Single substitutions in a minibinder directed at an FRG domain-containing protein

The starting design was a helical minibinder of 70 residues, modelled with its first and third helices against an FRG domain-containing protein from Pseudomonadota. All structures and changes in binding described here were computed, and none was confirmed by measurement.

Target sequence: MFDKDISFKSARDLIDFLLDNEVFVPGHLFDVSERLTSGYLFRGQARKDWSLLPSVHRTPMALNKYTPQPPDQKIPEKSGRREYLALHIHAELRAVQLFLESADKIGINTPLDYSSLALQQKFFDDLISGQETELDSGFPAPQFLTSMAMAQHYGVPTRLLDWTESPLIAAYFAAEKASSLASSNREQSDFSIICLNTKLLRKVSSLKYVSAPRASNNFLKAQHGAFTLIKNANQYFLENGTWPSIEDVVKNERAPNTMYTRPPLIRLSLPADEADNLLRLLYRLDVSKLTLMPSFENAAMHLAYKQALWPMEH

Starting design: SKKAEARRLLRETDKLEDKVLDDDITNEDYDKFGEVLAELYEVAKELGYEDMAQRVANADDYIIEFRKEN

Backbone model:
């Protein structure tokens, strides 16, 4: 599954690897643009065993809190999949639409495009009537992707999966999520950083890079955010009864591993009990909640953030 | 420095790999690819980057065989 899979025992060893290693040629991480030109996209995962599935596809109930008409909890047999797919697509569209309409009502700038929504509604109508033949080109339409990216960024489940150009930012999100789960006291598991070689975006035709405008979103700008989309998910679902993961499409569509001088897909793992140590190291590298989510709210909470990392002195 | 040289060579391999992936590679490109991979192998060995050196050697063997078939 992963072409390189490294388990670290300490947060310091992981940070040392991220800063200087044979995968990210020394100096790539700190070029003059201050963007990481490593040739990889990075994603922090709270658990190393979680699939690279978009949030909308992780559970049949993913959309229950985001639209009044979510899809059925039970995925039907093959003969019922086309109708289920149509209803699922409609629920995905409605979830994004309702989020954007709510933001628009209070005057927040939104990329709401009523013509793109009408186009997606027409695709749904054609699909349920049996007329549409090009499933994967019909939803999500390219014109809808900006709306989906905005919604995904603020926690609405979509087909987009979040990445960052910075391995340190990915480490922050992985550790922050893992620390939150560990405090619930349910499981002690490793968390991970997934590294996706961007050459896969050129060769794996089912996997597409999606950018969102950073100029109007300070958090996305601060986080060096990017998105991926699995373009063939509709047809894949009809054929298999399951949604595709990034691992699935990369395994089936990439060039042979021996062609790549740098590994196509990398997992870097760390025990959950090292999450706070990692957050402390990242803080000293100027990677924190405040620097990644700049706002007066987070400035006001910054002392509490520091005290959570160093609690003994009060 | 050797690390700066590895960076330069790796970016050249990235470009030549793209030409293979895009089916846009000439005989001159193949010749350069072999030279860059040989150079990168030596630099990786000097830096102690054994995993990179092994991947570069494997890529060189793959490209040689791929060229024969195309």
């Amino acid at each position: 599954m992963f072409d390189k899979d490294i388990s670290f025992k300490s947060a310091r060893d992981l940070i040392d690897f991220l800063l200087d290693n044979e995968v990210f040629v020394p100096g790539h991480l700190f070029d003059v643009s201050e963007r990481l030109t490593s040739g990889y996209l990075f994603r922090g995962q709270a658990r190393k065993d979680w699939s690279l599935l978009p949030s909308v596809h992780r559970t049949p109930m993913a959309l229950n809190k985001y639209t009044p008409q979510p899809p059925d909890q039970k995925i039907p047999e093959k003969s019922g999949r086309r109708e289920y797919l149509a209803l699922h697509i409609h629920a995905e569209l409605r979830a994004v639409q309702l989020f954007l309409e709510s933001a628009d009502k209070i005057g927040i700038n939104t990329p709401l495009d009523y013509s793109s929504l009408a186009l997606q509604q027409k695709f749904f109508d054609d699909l349920i009537s049996g007329q549409e033949t090009e499933l994967d080109s019909g939803f999500p339409a390219p014109q809808f992707l900006t709306s989906m990216a905005m919604a995904q960024h603020y926690g609405v489940p979509t087909r987009l999966l979040d990445w960052t150009e910075s391995p340190l930012i990915a480490a922050y999100f992985a550790a922050e999520k893992a620390s939150s789960l560990a405090s619930s006291n349910r499981e002690q598991s490793d968390f991970s950083i997934i590294c996706l070689n961007t050459k896969l975006l050129r060769k794996v035709s089912s996997l597409k890079y999606v950018s969102a405008p950073r100029a109007s979103n300070n958090f996305l700008k601060a986080q060096h955010g990017a998105f991926t989309l699995i373009k063939n998910a509709n047809q894949y679902f009809l054929e298999n009864g399951t949604w595709p993961s990034i691992e699935d499409v990369v395994k089936n569509e990439r060039a042979p591993n021996t062609m790549y001088t740098r590994p196509p897909l990398i997992r870097l793992s760390l025990p959950a009990d090292e999450a706070d140590n990692l957050l402390r190291l990242l803080y000293r590298l100027d990677v924190s909640k405040l620097t990644l989510m700049p706002s007066f709210e987070n400035a006001a909470m910054h002392l509490a953030y520091k005290q959570a990392l160093w609690p003994m002195e009060h | 420095s050797k690390k700066a040289e590895a960076r330069r060579l790796l970016r050249e391999t990235d470009k030549l790999e793209d030409k293979v992936l895009d089916d846009d590679i000439t005989n001159e490109d193949y010749d350069k690819f072999g030279e860059v991979l040989a150079e990168l192998y030596e630099v990786a060995k000097e830096l102690g980057y054994e995993d990179m050196a092994q991947r570069v050697a494997n890529a060189d063997d793959y490209i040689i065989e791929f060229r024969k078939e195309n």

On helix 1 of the binder, Asp14, Glu17, Asp18 and Asp22 faced a basic patch around target Lys199 and Arg202. Binder Val20, Leu21, Ala59 and Tyr62 gathered around target Met259, while Asp51 and Arg55 on helix 3 reached toward the target's N-terminus. Each mutant carried one substitution in the binder and was compared with the parent sequence, meaning the best design up to that point.

The first mutant had phenylalanine in place of Asp14, a helix 1 residue that formed salt bridges with target Lys199 and Arg262 and a backbone hydrogen bond to the lysine. Versus the parent sequence, it was predicted to be the weaker binder. It could not be placed reliably on the target, plausibly because an aromatic ring offered no charge to complement the basic side chains.

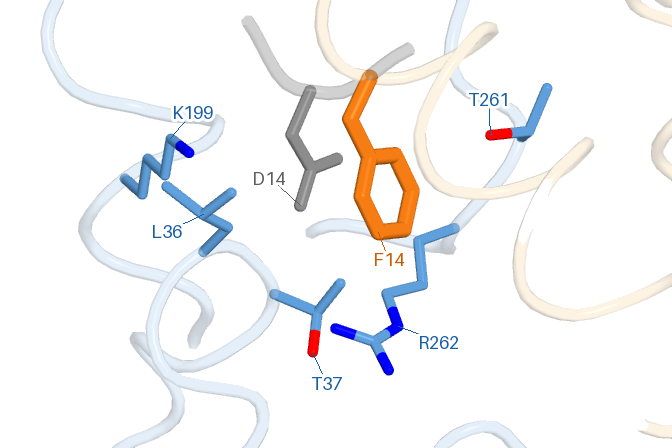
Phenylalanine (orange) in place of binder Asp14 (gray), with target residues (blue) including Lys199 and Arg262. Dashes in these pictures mark polar contacts in a single prediction; a bond that most other predictions lack is treated as absent in the text.

Arginine was then put in place of Glu17, which lay on helix 1 against target Lys199 and Met259, paired with the lysine's charge and hydrogen-bonded to the backbone and side chain of target Thr261. This mutant was expected to bind less strongly. Its position was uncertain, but arginine would presumably repel the lysine and could not accept hydrogen bonds as the carboxylate had.

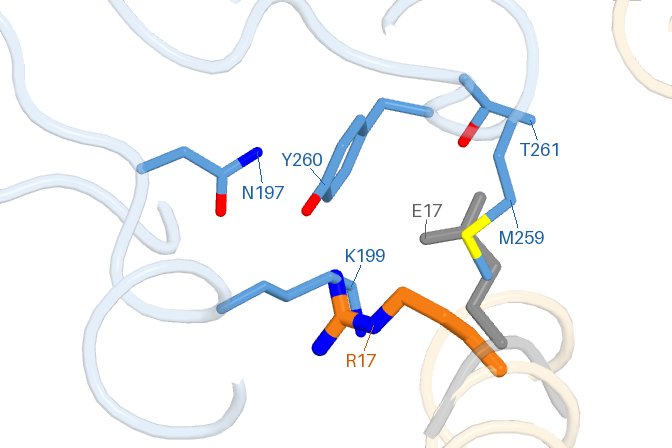
Arginine in place of binder Glu17, laid onto the parent's pose, with target Lys199, Met259 and Thr261.

On helix 3, histidine took the place of Arg55, which hydrogen-bonded to the backbone of target Asp3 and rested on target Thr261 and Pro263. With histidine, the binder ranked below the parent sequence in predicted binding. No dependable model of the complex emerged, although the shorter side chain may have been unable to reach the same partners.

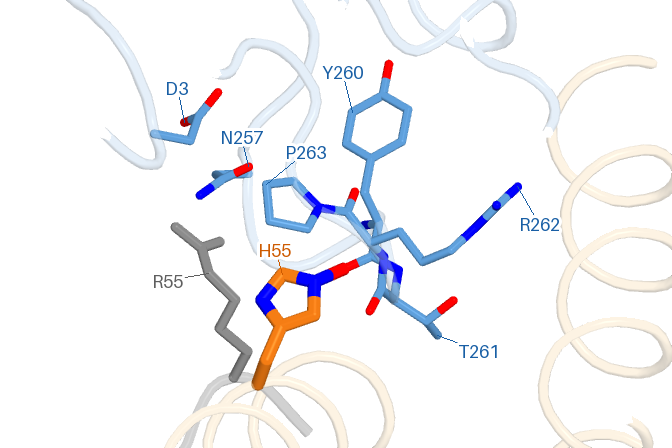
Histidine in place of binder Arg55, with target Asp3, Thr261 and Pro263.

The next mutant carried aspartate in place of Leu21, a helix 1 residue touching target Lys203 and Met259. Compared with the parent sequence, it was modelled as about an equally good binder, and it was not carried forward. Aspartate gave up the methionine but stayed against the lysine and formed a salt bridge with it, while binder Arg7 gained contact with target Pro26. These gains may have offset the lost hydrophobic contact.

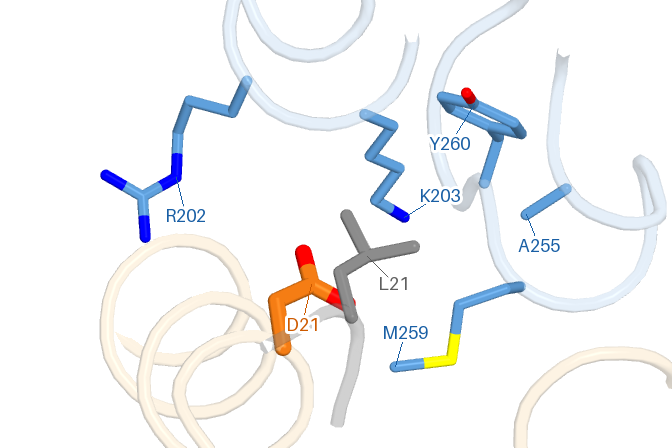
Aspartate in place of binder Leu21, with target Lys203 and Met259.

Leucine was introduced in place of Asp51, which formed a salt bridge from helix 3 to target Lys4. The mutant was predicted to bind less strongly. Its orientation on the target was unresolved, but the result suggested that the charge pair, which leucine cannot form, was useful.

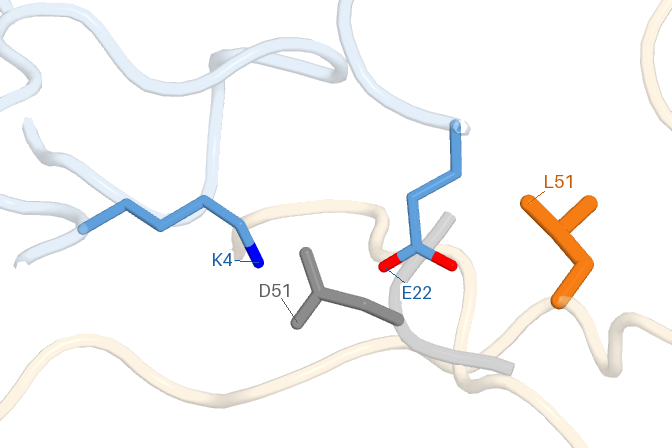
Leucine in place of binder Asp51, laid onto the parent's pose, with target Lys4 and Glu22.

Histidine was tested in place of Ala6, a helix 1 residue with no persistent contact with the target. With this substitution, the binder was predicted to rank far above the parent sequence, and it became the new parent. His6 hydrogen-bonded to the backbone of target Glu22. Elsewhere, binder Arg7 met target Pro26, and the backbones of binder Ala59 and target Thr258 formed a hydrogen bond. The longer, polar side chain probably anchored the start of the helix to a loop that alanine could not reach.

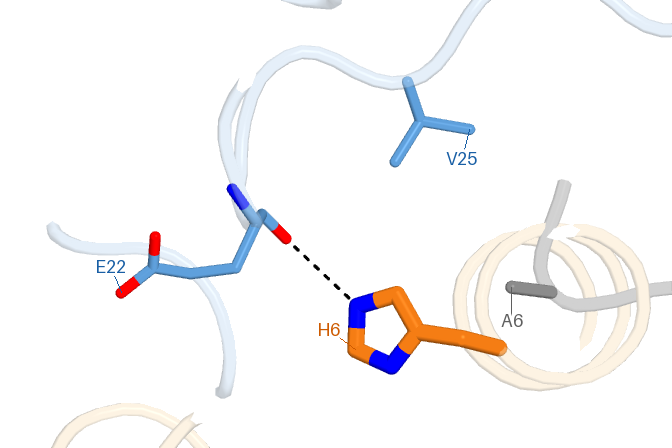
Histidine in place of binder Ala6, with target Glu22 and Val25.

In the His6 background, glutamine was put in place of Ala59 on helix 3, whose contact was now that backbone bond with target Thr258. Against the parent sequence, this mutant was computed to be much the stronger binder, and subsequent mutants were built on it. Gln59 lay against target Met259 and Thr261, hydrogen-bonding to the backbone of the former and the side chain of the latter. Its neutral amide, able both to donate and to accept hydrogen bonds, appeared well suited to this segment. Among other shifts, target Arg202 gained a salt bridge with binder Asp14 and lost one with binder Asp22, and binder Arg7 moved from target Pro26 to Val25.

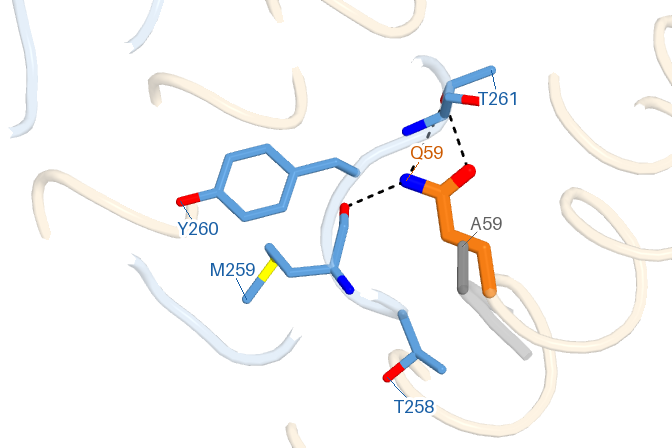
Glutamine in place of binder Ala59, with target residues Thr258 to Thr261.

Arginine in place of Gln59 altered that same contact with target Met259 and Thr261. The mutant was expected to bind far less strongly, so glutamine was retained. Arginine reproduced the glutamine's contacts and added a hydrogen bond to the backbone of target Thr258, so the local contacts did not explain the result. Its bulk or charge may have disturbed helix 1, where binder Thr13 lost its hydrogen bond to target Thr261 and binder Asp14 its salt bridge with target Arg202.

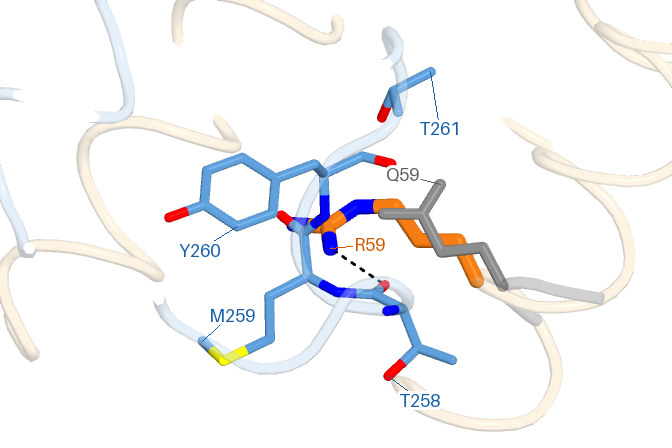
Arginine in place of binder Gln59, with target Thr258, Met259 and Thr261.

Another mutant had tyrosine in place of Arg7, which leaned from helix 1 onto target Val25. With tyrosine, the binder fell below the parent sequence in predicted affinity. The new residue touched target Val25 and Pro26 and hydrogen-bonded to the backbone of target Asn21. However, binder Asp14 and Asp18 lost contacts with target Arg202 and Lys203, respectively, and these losses at the basic patch may have outweighed the local gains.

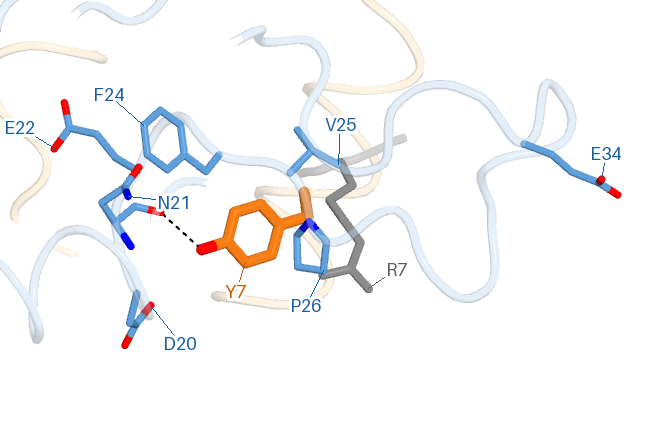
Tyrosine in place of binder Arg7, with target Asn21, Val25 and Pro26.

Phenylalanine was next put in place of Arg55, which in this parent touched target Pro263 and hydrogen-bonded to target Asn257 and the backbones of target Tyr260 and Thr261. Relative to the parent sequence, the mutant was predicted to be a much weaker binder. It found no well-defined position on the target. Together with the histidine mutant, this suggested that the site called for a long, flexible hydrogen-bond donor, a role neither ring could fill.

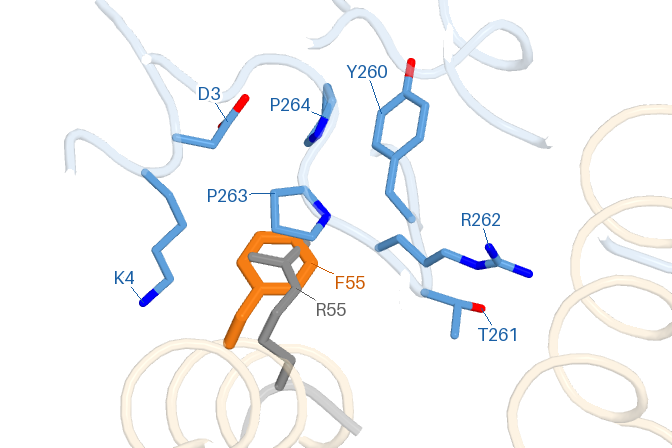
Phenylalanine in place of binder Arg55, with target Tyr260, Thr261 and Pro263.

Tryptophan took the place of Leu10, a helix 1 residue seated on target Thr261 and Arg262. This mutant was modelled as binding far less strongly. The indole kept target Arg262 and reached target Val25 but left the threonine, and the hydrogen bonds from binder His6 and Thr13 to the target disappeared. The large ring probably displaced its neighbours along the helix from their partners.

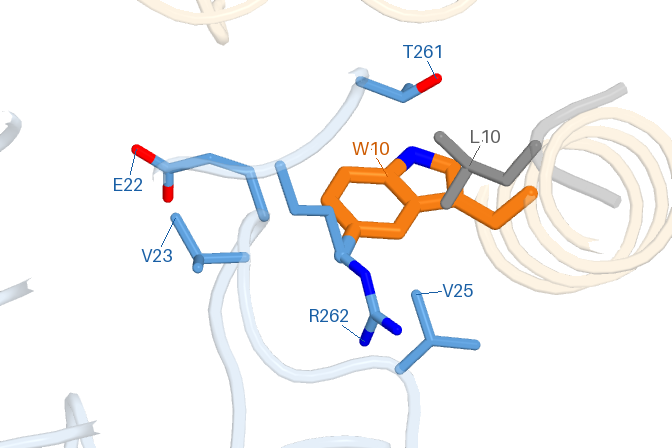
Tryptophan in place of binder Leu10, with target Val25, Thr261 and Arg262.

One helical turn further along, tyrosine was introduced in place of Thr13, which hydrogen-bonded to target Thr261. With this change, the binder was expected to rank far below the parent sequence. The complex could not be modelled with confidence. One possible reason was that a phenol ring did not fit around target Thr261, which binder Leu10, Glu17 and Gln59 already contacted.

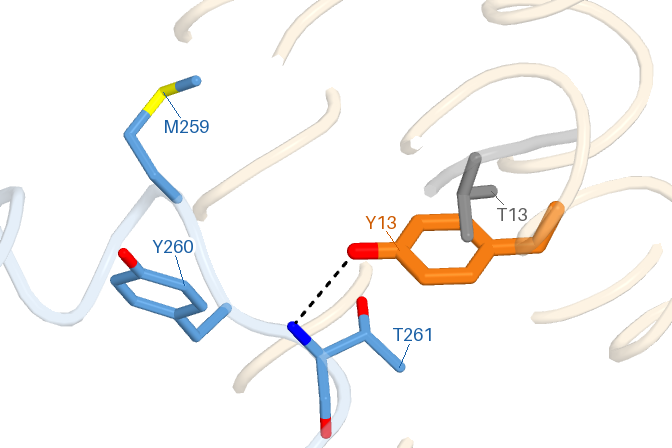
Tyrosine in place of binder Thr13, with target Met259, Tyr260 and Thr261.

Glutamine was examined in place of Asp22, which by then formed a salt bridge from the end of helix 1 to target Lys203. Versus the parent sequence, the mutant was computed to be the weaker binder. Gln22 made no lasting contact with the target and the remaining contacts were unchanged, which pointed to the lost charge pair as the cause.

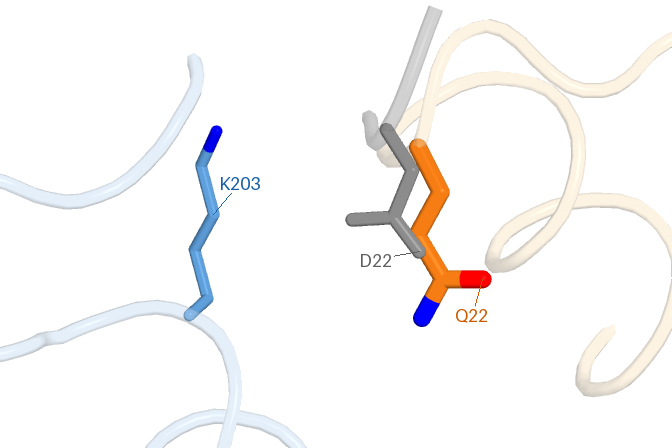
Glutamine in place of binder Asp22, with target Lys203.

On helix 3, valine was put in place of Tyr62, which lay across target Pro256, Thr258 and Met259. The mutant was predicted to bind less strongly. Valine reached only the methionine, and among several changes elsewhere, binder Val20 lost its own contact with that residue. The small, branched side chain seemed unable to cover the surface spanned by the ring.

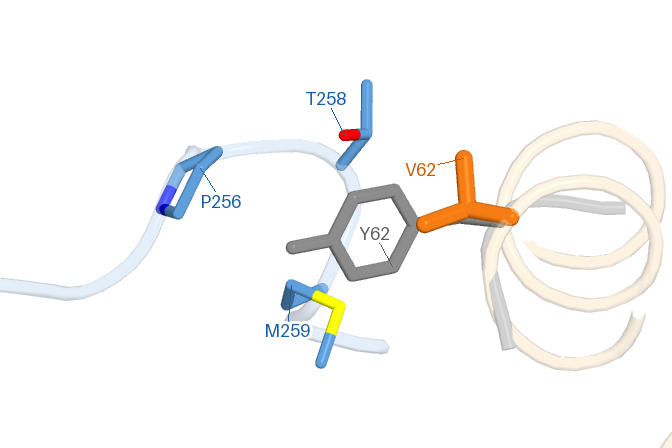
Valine in place of binder Tyr62, with target Pro256, Thr258 and Met259.

A further mutant carried glutamate in place of Leu10, the residue resting on target Thr261 and Arg262. With glutamate, the binder ranked far below the parent sequence in computed affinity. Glu10 formed a salt bridge with target Arg262 but did not preserve the leucine's packing. Binder Arg7 paired with target Glu22, while binder His6 lost its hydrogen bond to that residue and binder Lys3 its salt bridge with target Asp20. Considered alongside the tryptophan mutant, this implied that position 10 needed a nonpolar side chain of moderate size.

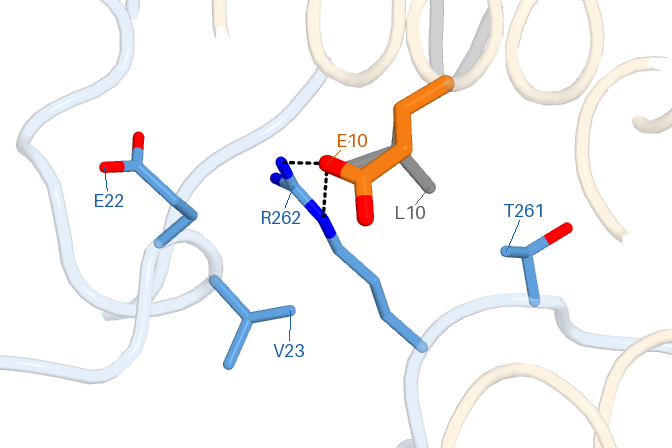
Glutamate in place of binder Leu10, with target Glu22, Thr261 and Arg262.

Lysine was tested in place of Glu17, which still paired with target Lys199 and hydrogen-bonded to target Thr261, and now also touched target Tyr260. The mutant was expected to bind much less strongly. As with arginine at this position, no reliable binding mode was obtained. Both results were consistent with a site that required a hydrogen-bond acceptor and disfavoured positive charge.

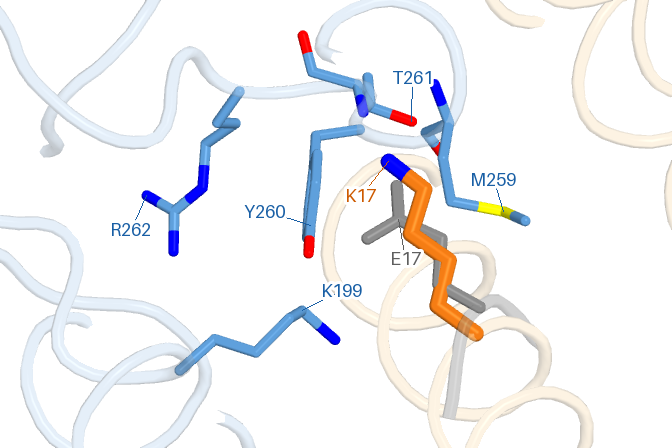
Lysine in place of binder Glu17, laid onto the parent's pose, with target Lys199, Tyr260 and Thr261.

Leucine was put in place of Val20, a helix 1 residue in contact with target Met259. Compared with the parent sequence, this mutant was predicted to be the weaker binder. Leucine kept that contact, so its immediate surroundings gave no explanation. The extra bulk may have shifted the binder, since its Asp14, Asp18 and Met52 lost contacts with target Arg202, Lys203 and Thr261, respectively.

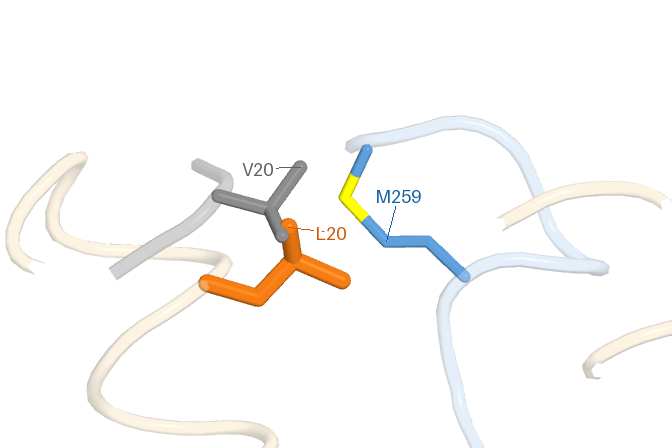
Leucine in place of binder Val20, with target Met259.

The best design overall carried histidine in place of Ala6 and glutamine in place of Ala59. It was predicted to bind far more strongly than the starting design, and its interface was modelled with confidence.

Final design: SKKAEHRRLLRETDKLEDKVLDDDITNEDYDKFGEVLAELYEVAKELGYEDMAQRVANQDDYIIEFRKEN

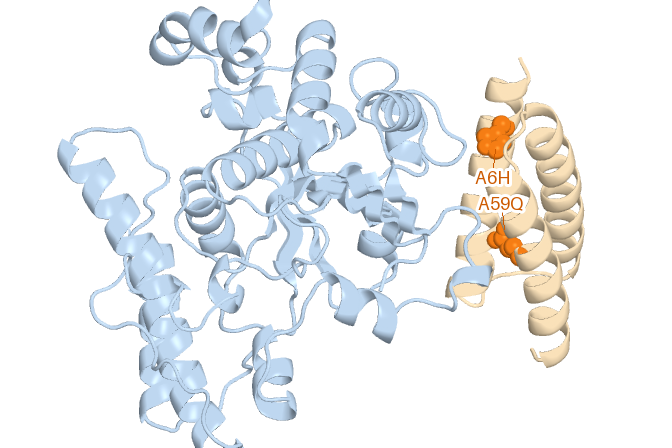
The final complex, with the target in pale blue, the binder in pale orange and the substituted side chains, His6 and Gln59, as orange spheres.

Taken together, the predictions favoured a binder that met the target's Lys199, Arg202 and Lys203 with acidic side chains at positions 14, 17 and 22, accompanied by the untested Asp18, and met target Lys4 with an acid at position 51. Around target Thr261, they favoured polar binder residues of suitable reach: a small threonine at 13, glutamate at 17, a long arginine at 55 and a neutral glutamine at 59. Histidine at 6 extended this hydrogen bonding to the backbone of target Glu22. Both predicted gains thus came from exchanging an alanine for a polar side chain able to reach the target's backbone.

For packing, the models preferred leucine at binder position 10, against target Thr261 and Arg262, and valine at 20 and tyrosine at 62, against target Met259. Position 21 accepted either leucine or aspartate. The changes to avoid, according to the predictions, were removing or reversing the paired acidic charges, placing rings at 7, 10, 13 or 55, introducing glutamate at 10 or arginine at 59, enlarging Val20 and shrinking Tyr62, even where the new side chain made additional contacts of its own.